# Reading a minibinder's interface with a DnaJ domain

The starting design is a 63-residue helical minibinder that rests its first and fourth helices against a DnaJ domain from Dehalogenimonas alkenigignens.

Target sequence: MKPTAAPSFEEITKARLLLNLGEAATLKEIKSAYRRLSHRLHPDKQGEAPAMARLNKAYETLMSYVEDYAYGFTEAEFFRRYPRAEHLDRFFEGGF

Starting design: SSEIEILVEIAFELDPELGKAAKKILKRAKKGGASPKKIMKEIMKVFATNEELRAILENLMNQ

Modelled complex:
């Protein structure tokens, strides 16, 4: 089977807006937004099923976006993420 | 700006009449050079009757 095509920026932005997220969000924040918004919807109330479906699709879109991202495990990427961690290679050629 | 355009697309999906009204405001405001905040305030008047659209726009305005 062919791999799933990459989402468009429009699709990602639409999903983010439907989940009431800013331009940056952690995975924890995405999950928290989904829980909060889904709890505000009363699935047994008439008329809320379309809103729940939009929320589910938005959540699936963002989760797929996050799951398809390759995290770098290079030293440079690690220290970019954790700049306060011990950085011995900056002081000594050859490192450990 | 591109977020406002995407919000108009969402509005068309939820309620075509609200989408049309928001699009007119966006076109007129862009021609007049209005700021994004002013555009969002005008669109809020149109979205007042739709809780989902109102909530999205309120969150966007607070960013």
């Amino acid at each position: 089977m062919k791999p799933t095509a990459a989402p468009s920026f429009e699709e990602i932005t639409k999903a983010r807006l439907l989940l009431n997220l800013g331009e940056a969000a952690t995975l924890k924040e995405i999950k928290s937004a989904y829980r909060r918004l889904s709890h505000r919807l009363h699935p047994d109330k008439q008329g809320e099923a379309p809103a729940m479906a939009r929320l589910n699709k938005a959540y699936e879109t963002l989760m797929s976006y996050v799951e398809d991202y390759a995290y770098g495990f290079t030293e440079a990427e690690f220290f970019r993420r954790y700049p306060r961690a011990e950085h011995l290679d900056r002081f000594f050629e050859g490192g450990f | 700006s591109s977020e406002i355009e995407i919000l108009v697309e969402i509005a068309f999906e939820l309620d075509p009449e609200l989408g049309k009204a928001a699009k007119k405001i966006l076109k007129r405001a862009k021609k007049g050079g209005a700021s994004p905040k002013k555009i969002m305030k005008e669109i809020m008047k149109v979205f007042a009757t739709n809780e989902e659209l109102r909530a999205i726009l309120e969150n966007l305005m607070n960013q």

Target residues are always identified as such; all others belong to the binder. Ile6, Ile10 and Ile56 cover a hydrophobic patch around target Leu17 and Leu18. Nearby, Glu3, Glu13 and Glu52 form salt bridges with target Arg16, Lys14 and Arg54, respectively. Asn59 and Gln63 hydrogen-bond to the backbone of a target loop.

Every structure and binding outcome here is a computed prediction, not a measurement. Each variant is made from the running best, initially the starting design, and compared with it.

## Aspartate in place of Glu3, phenylalanine of Leu7, methionine of Glu52, phenylalanine of Ala55

Problem: Glu3 and Glu52 pair with target Arg16 and Arg54, while Leu7 and Ala55 graze target Leu17 and Asn20. Do these mutations help or harm binding?

Solution: They harm predicted binding badly, leaving no reliable placement on the target. A lost salt bridge and two bulky rings are plausible causes, but their effects cannot be separated.

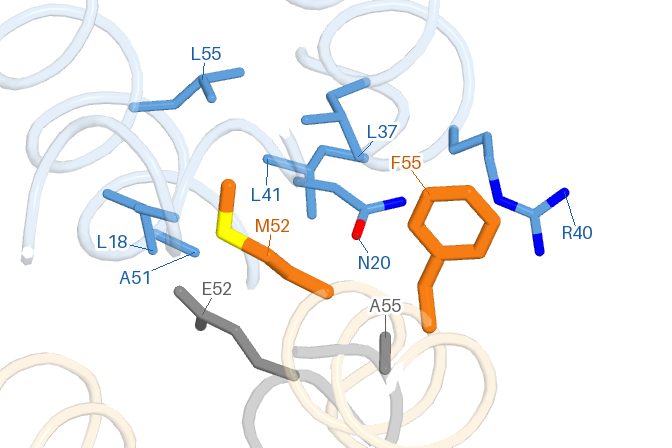
Methionine in place of Glu52 and phenylalanine in place of Ala55 near target Asn20 and Arg40, with old side chains gray, new ones orange and target residues blue. Here and below, any dashes link polar atoms that lie close in one sampled model; a bond that most other predictions lack is treated as absent in the text.

## Arginine in place of Glu3, valine of Ile6

Problem: Glu3 pairs with target Arg16, and Ile6 lies against target Glu10, Thr13, Lys14 and Leu17. Is the binder improved by these mutations?

Solution: It appears not; predicted binding worsens sharply, and the pose becomes uncertain. Arg3 may repel target Arg16, though this variant isolates neither mutation.

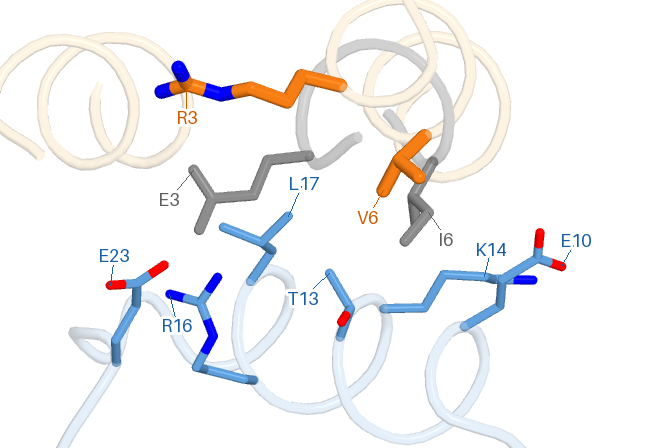
Valine in place of Ile6 and arginine in place of Glu3, near target Thr13, Arg16 and Leu17.

## Aspartate in place of Glu3 and Glu13, glutamate of Gly32, serine of Ala55

Problem: Glu3 and Glu13 pair with target Arg16 and Lys14, Ala55 brushes target Asn20, and Gly32 has no lasting contact. What happens to binding?

Solution: It is predicted to stay about the same, so the running best stands. Asp13 bridges target Lys14 and Arg54, Ser55 hydrogen-bonds to target Asn20, and Glu9 pairs with target Lys14. However, Asp3 loses target Arg16, Ile6 leaves target Leu17, and Glu52 trades target Arg54 for target Arg40. Gains and losses may cancel.

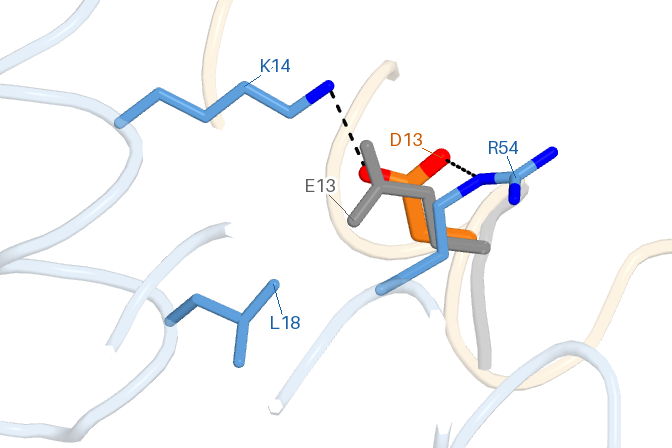
Aspartate in place of Glu13 near target Lys14 and Arg54, with the old binder laid onto the new pose.

## Tryptophan in place of Glu9

Problem: Glu9 sits near the like charge of target Glu10. Does tryptophan there help or harm?

Solution: It does great harm to predicted binding, and no dependable pose emerges. Any relief from repulsion is perhaps outweighed by the difficulty of fitting a large ring at this charged edge.

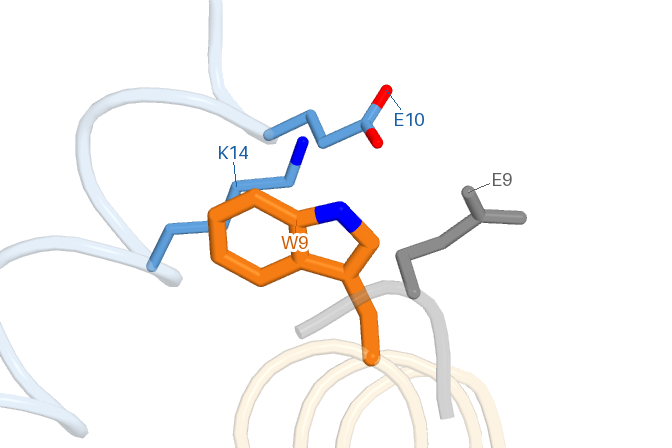
Tryptophan in place of Glu9, near target Glu10 and Lys14.

## Phenylalanine in place of Leu7

Problem: Leu7, on the first helix, only grazes target Leu17. Is the binder improved by phenylalanine?

Solution: It appears not; modelled binding is far worse, with no clear docking position. The rigid ring may disturb the binder's helix packing or crowd the hydrophobic patch.

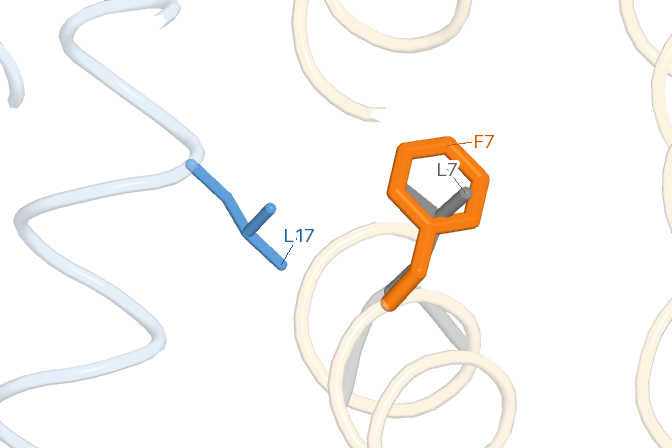
Phenylalanine in place of Leu7, overlaid on the earlier pose beside target Leu17.

## Phenylalanine in place of Asn59

Problem: Asn59 rests against target Asn20 and hydrogen-bonds to its backbone. What happens to binding with phenylalanine here?

Solution: It is predicted to fall steeply, and the binder cannot be placed with confidence. Phenylalanine's side chain cannot make that hydrogen bond, which suggests the loop needs a compact polar partner.

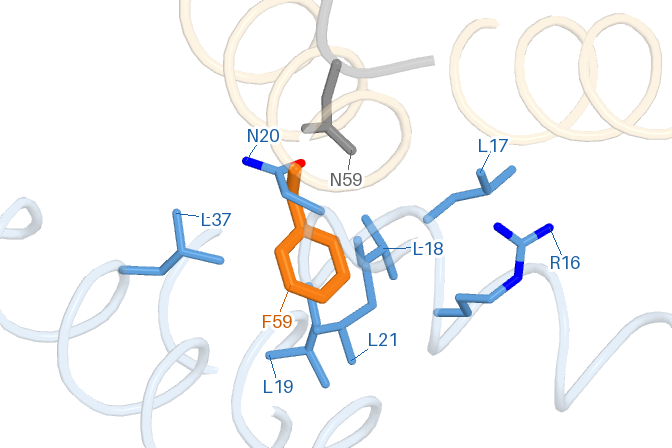
Phenylalanine in place of Asn59, overlaid on the earlier pose near target Asn20 and Leu21.

## Glutamine in place of Ile6, Glu52 and Asn59, glycine of Ala55

Problem: Ile6 covers target Leu17 and its neighbors, Glu52 pairs with target Arg54, and Ala55 and Asn59 meet target Asn20. Do these mutations help or harm?

Solution: They harm computed binding severely. No new contacts can be trusted, but giving up a hydrophobic side chain and a charge while lengthening the loop's partner could weaken several anchors at once.

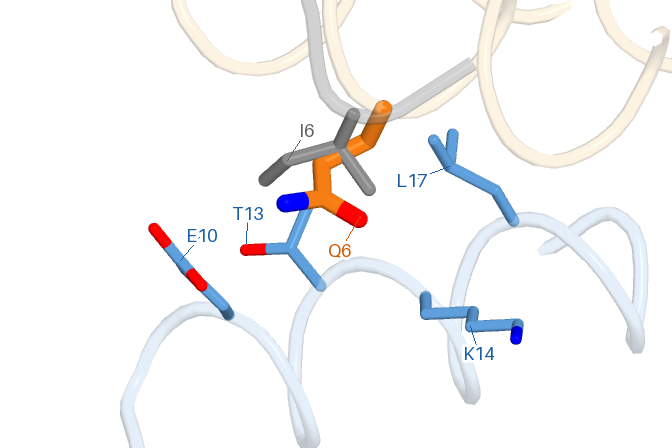
Glutamine in place of Ile6, near target Thr13, Lys14 and Leu17.

## Glutamate in place of Pro16, phenylalanine of Ile43, proline of Ala48, aspartate of Asn50

Problem: None of these residues steadily touches the target. Is the binder improved by replacing them?

Solution: It appears not; predicted binding is much poorer and the pose unresolved. Contacts do not explain this, though proline in the third helix or extra bulk at position 43 might distort the fold.

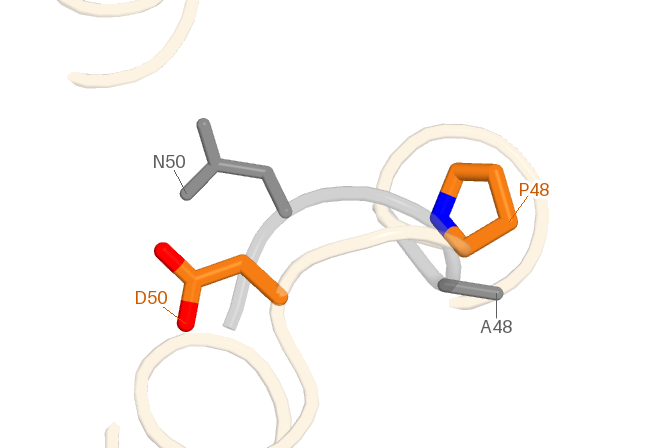
Aspartate in place of Asn50 and proline in place of Ala48, overlaid on the earlier pose with no target residue nearby.

## Aspartate in place of Ser2, serine of Glu3 and Glu13, tryptophan of Ile56

Problem: Ser2 skims target Phe9, the glutamates pair with target Arg16 and Lys14, and Ile56 covers target Leu17 and Leu18. What happens to binding?

Solution: It is expected to drop greatly, and no convincing pose remains. Serine cannot replace either salt bridge, and tryptophan may overfill the patch.

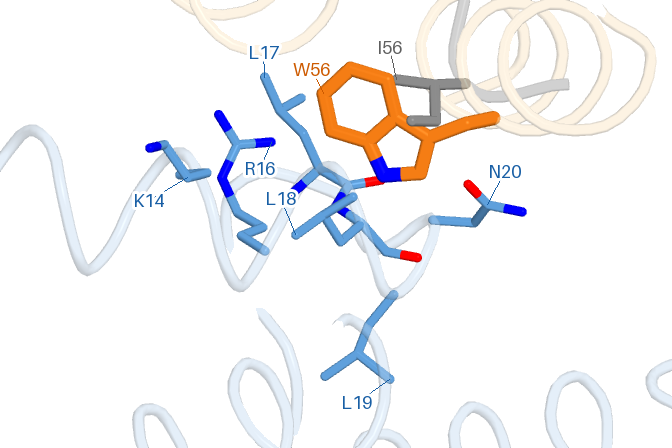
Tryptophan in place of Ile56, overlaid on the earlier pose near target Leu17 and Leu18.

## Leucine in place of Ile43

Problem: Ile43 lies in the third helix, without lasting target contact. Does leucine help or harm?

Solution: It helps predicted binding, and this variant becomes the running best. Leu43 makes no steady contact either, so the interface offers no explanation. Leucine favors helices more than isoleucine does and may steady the fold.

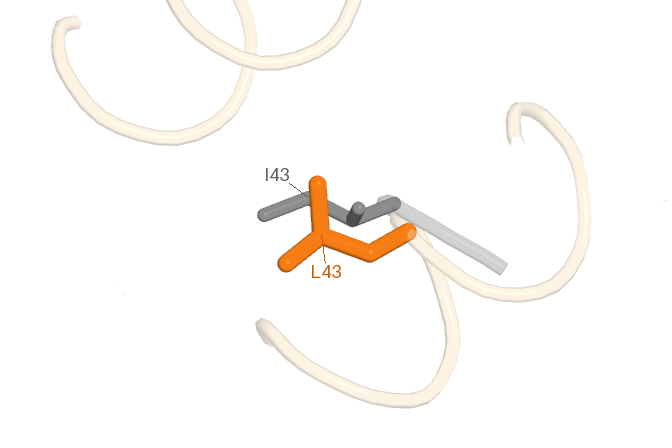
Leucine in place of Ile43, with no target residue close enough to draw.

## Aspartate in place of Ile10, tryptophan of Glu13, histidine of Ala55, methionine of Ile56

Problem: Both isoleucines cover target Leu17 and Leu18, Glu13 pairs with target Lys14, and Ala55 brushes target Asn20 and Arg40. Is the binder improved by these mutations?

Solution: It appears not; computed binding deteriorates greatly, without a credible pose. Burying a charged aspartate against leucines is a likely cost, though the other mutations may contribute.

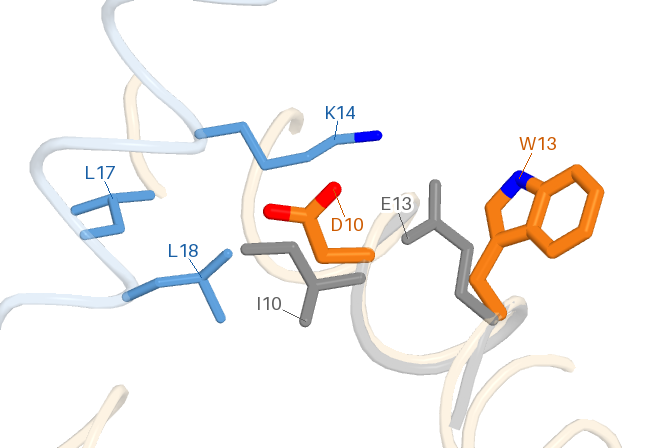
Aspartate in place of Ile10 and tryptophan in place of Glu13, overlaid on the earlier pose near target Lys14, Leu17 and Leu18.

## Aspartate in place of Glu3, glycine of Ala55

Problem: Glu3 pairs with target Arg16 near the like charge of target Glu23, and Ala55 lightly touches target Asn20 and Arg40. What happens to binding?

Solution: It is predicted to go up, and both mutations join the running best. Asp3 keeps the salt bridge, remains near target Glu23 and now also leans on target Leu17. Gly55 just grazes target Asn20. The shorter side chains may allow a closer fit, but neither earns the credit alone, and Asp3 did not hold this bridge in an earlier combination.

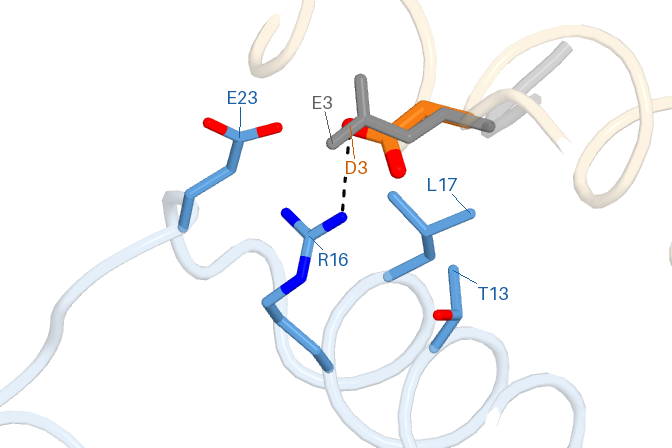
Aspartate in place of Glu3, near target Arg16, Leu17 and Glu23.

## Isoleucine in place of Asp3, leucine of Gly55, arginine of Ile56, tyrosine of Leu60

Problem: Asp3 pairs with target Arg16, Gly55 skims target Asn20, and Ile56 and Leu60 both rest on target Leu17. Do these mutations help or harm?

Solution: They harm modelled binding heavily, leaving the placement in doubt. Possible reasons include the missing salt bridge and a charged arginine facing the hydrophobic patch.

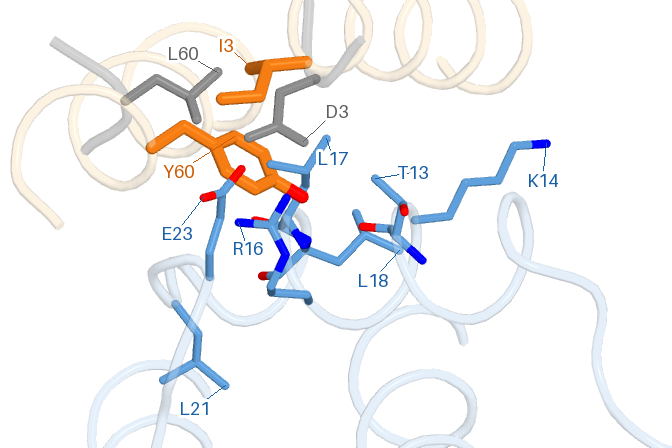
Isoleucine in place of Asp3 and tyrosine in place of Leu60, overlaid on the earlier pose near target Arg16 and Leu17.

## Asparagine in place of Ile6, serine of Glu52

Problem: Ile6 lies along the target helix bearing Leu17, and Glu52 pairs with target Arg54. Is the binder improved by these mutations?

Solution: It appears not; predicted binding is far weaker, with no settled pose. Asparagine probably suits the nonpolar contact poorly, and serine gives up the charge pairing.

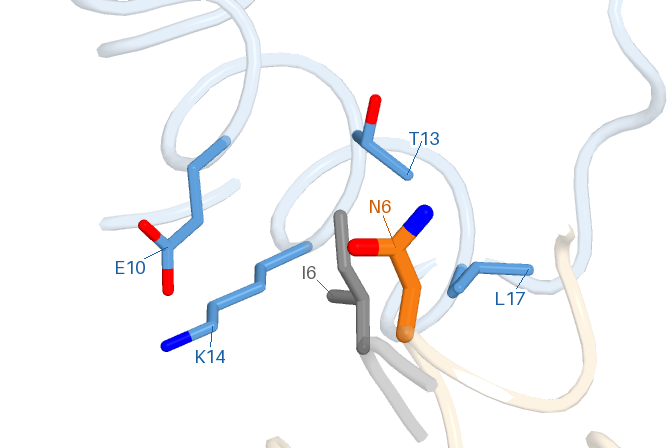
Asparagine in place of Ile6, near target Thr13, Lys14 and Leu17.

## Glutamine in place of Glu13, serine of Asn59

Problem: Glu13 pairs with target Lys14, and Asn59 hydrogen-bonds to the backbone of target Asn20. What happens to binding?

Solution: It is expected to go down sharply, and the new contacts are uncertain. Polarity alone may be insufficient: glutamine lacks the charge, and serine may not reach the loop.

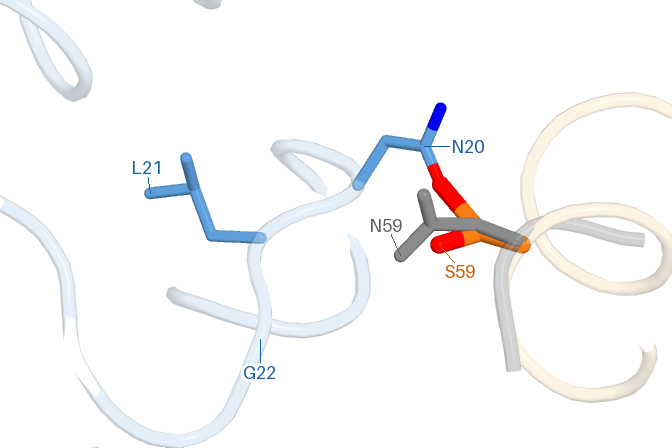
Serine in place of Asn59, near target Asn20, Leu21 and Gly22.

## Glutamate in place of Asp3, tyrosine of Ile6 and Glu13, arginine of Glu52

Problem: Asp3, Glu13 and Glu52 pair with target Arg16, Lys14 and Arg54, while Ile6 meets the hydrophobic patch. Do these mutations help or harm?

Solution: They harm predicted binding greatly, and no trustworthy pose is found. Arg52 could repel target Arg54, while the tyrosines could crowd the target helix.

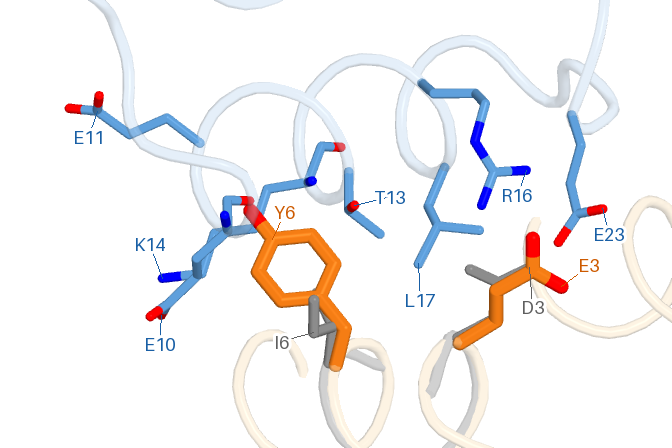
Tyrosine in place of Ile6 and glutamate in place of Asp3, overlaid on the earlier pose near target Thr13, Arg16 and Leu17.

## Asparagine in place of Asp3, methionine of Leu14, histidine of Gly55, glutamine of Ile56

Problem: Asp3 pairs with target Arg16, Leu14 leans on target Arg54, Gly55 brushes target Asn20, and Ile56 covers target Leu17 and Leu18. Is the binder improved?

Solution: It appears not; modelled binding is much worse and the pose unreliable. Neutralizing position 3 and making position 56 polar are both reasonable suspects.

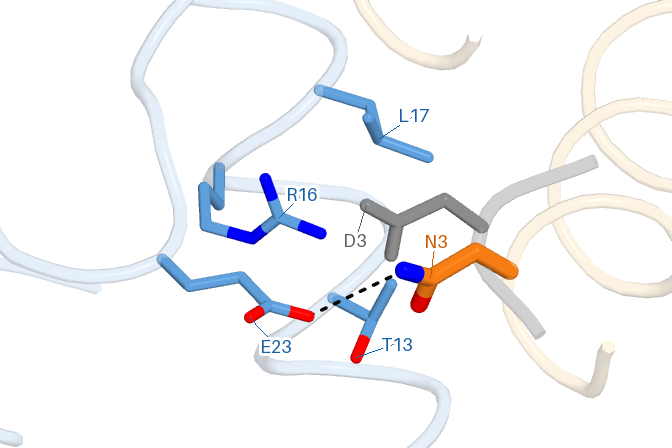
Asparagine in place of Asp3, near target Arg16, Leu17 and Glu23.

## Valine in place of Ile6 and Leu14, asparagine of Asp15, leucine of Met44

Problem: Ile6 touches target Glu10, Thr13, Lys14 and Leu17, and Leu14 meets target Arg54. Asp15 and Met44 have no steady target contact. What happens to binding?

Solution: It is predicted to rise, and all four mutations enter the running best. Val6 lets go of target Glu10 but keeps the rest, Val14 still meets target Arg54, and Glu52 gains contact with target Ala51. Asn15 and Leu44 stay off the interface. The smaller valines may seat the helix better, though no mutation is isolated. Valine's acceptance here also points to Arg3 as the likelier trouble in their earlier pairing.

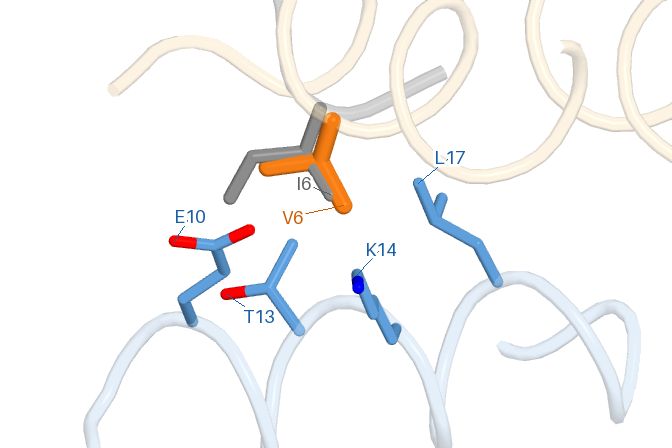
Valine in place of Ile6, near target Glu10, Thr13, Lys14 and Leu17.

## Leucine in place of Met40

Problem: Met40, in the third helix, makes no lasting target contact. Does leucine help or harm?

Solution: Neither, really: predicted binding is about the same, and the running best keeps Met40. Leu40 also stays off the interface, where a similar hydrophobic side chain presumably changes little.

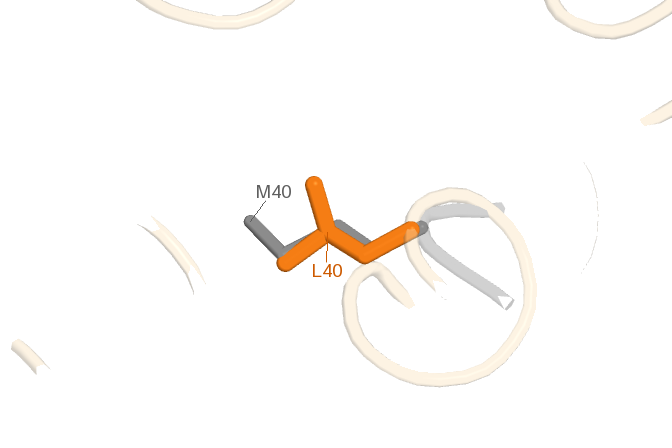
Leucine in place of Met40, with no target residue close enough to draw.

## The final design and what this target wants

The best design overall: SSDIEVLVEIAFEVNPELGKAAKKILKRAKKGGASPKKIMKELLKVFATNEELRGILENLMNQ

It carries Asp3, Val6, Val14, Asn15, Leu43, Leu44 and Gly55. Its predicted binding is far better than the starting design's, and its interface is modelled with confidence.

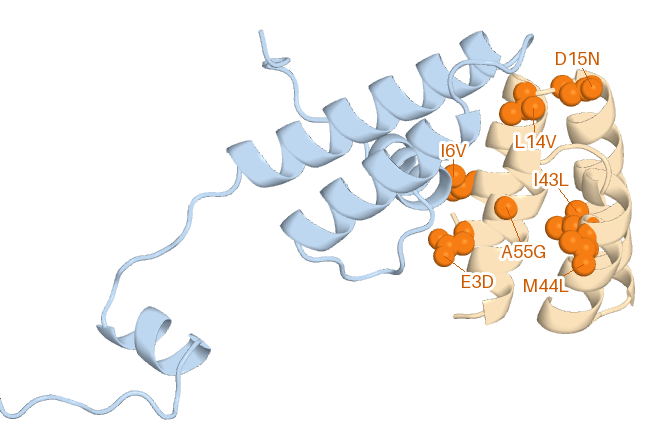
The final complex, with the target pale blue, the binder pale orange and side chains that differ from the start as orange spheres.

The predictions favor an aliphatic center: Val6, Ile10, Ile56 and Leu60 over the patch formed by target Leu17 and Leu18. Around it they favor acidic side chains, with Asp3, Glu13, Glu51 and Glu52 facing target Arg16, Lys14, Arg40 and Arg54, respectively, and Val14 resting against that last arginine. At the target loop they favor amides, with Asn59 and Gln63 hydrogen-bonding to the backbone of target Asn20 and Leu21. A conservative mutation away from the interface, such as leucine in place of Ile43, can also improve predicted binding.

The clearest things to avoid, each tested alone, are phenylalanine at positions 7 and 59 and tryptophan at position 9. Less directly, because those mutations came in groups, the predictions also argue against putting polar or bulky residues in the hydrophobic center and against neutralizing or reversing the acidic rim.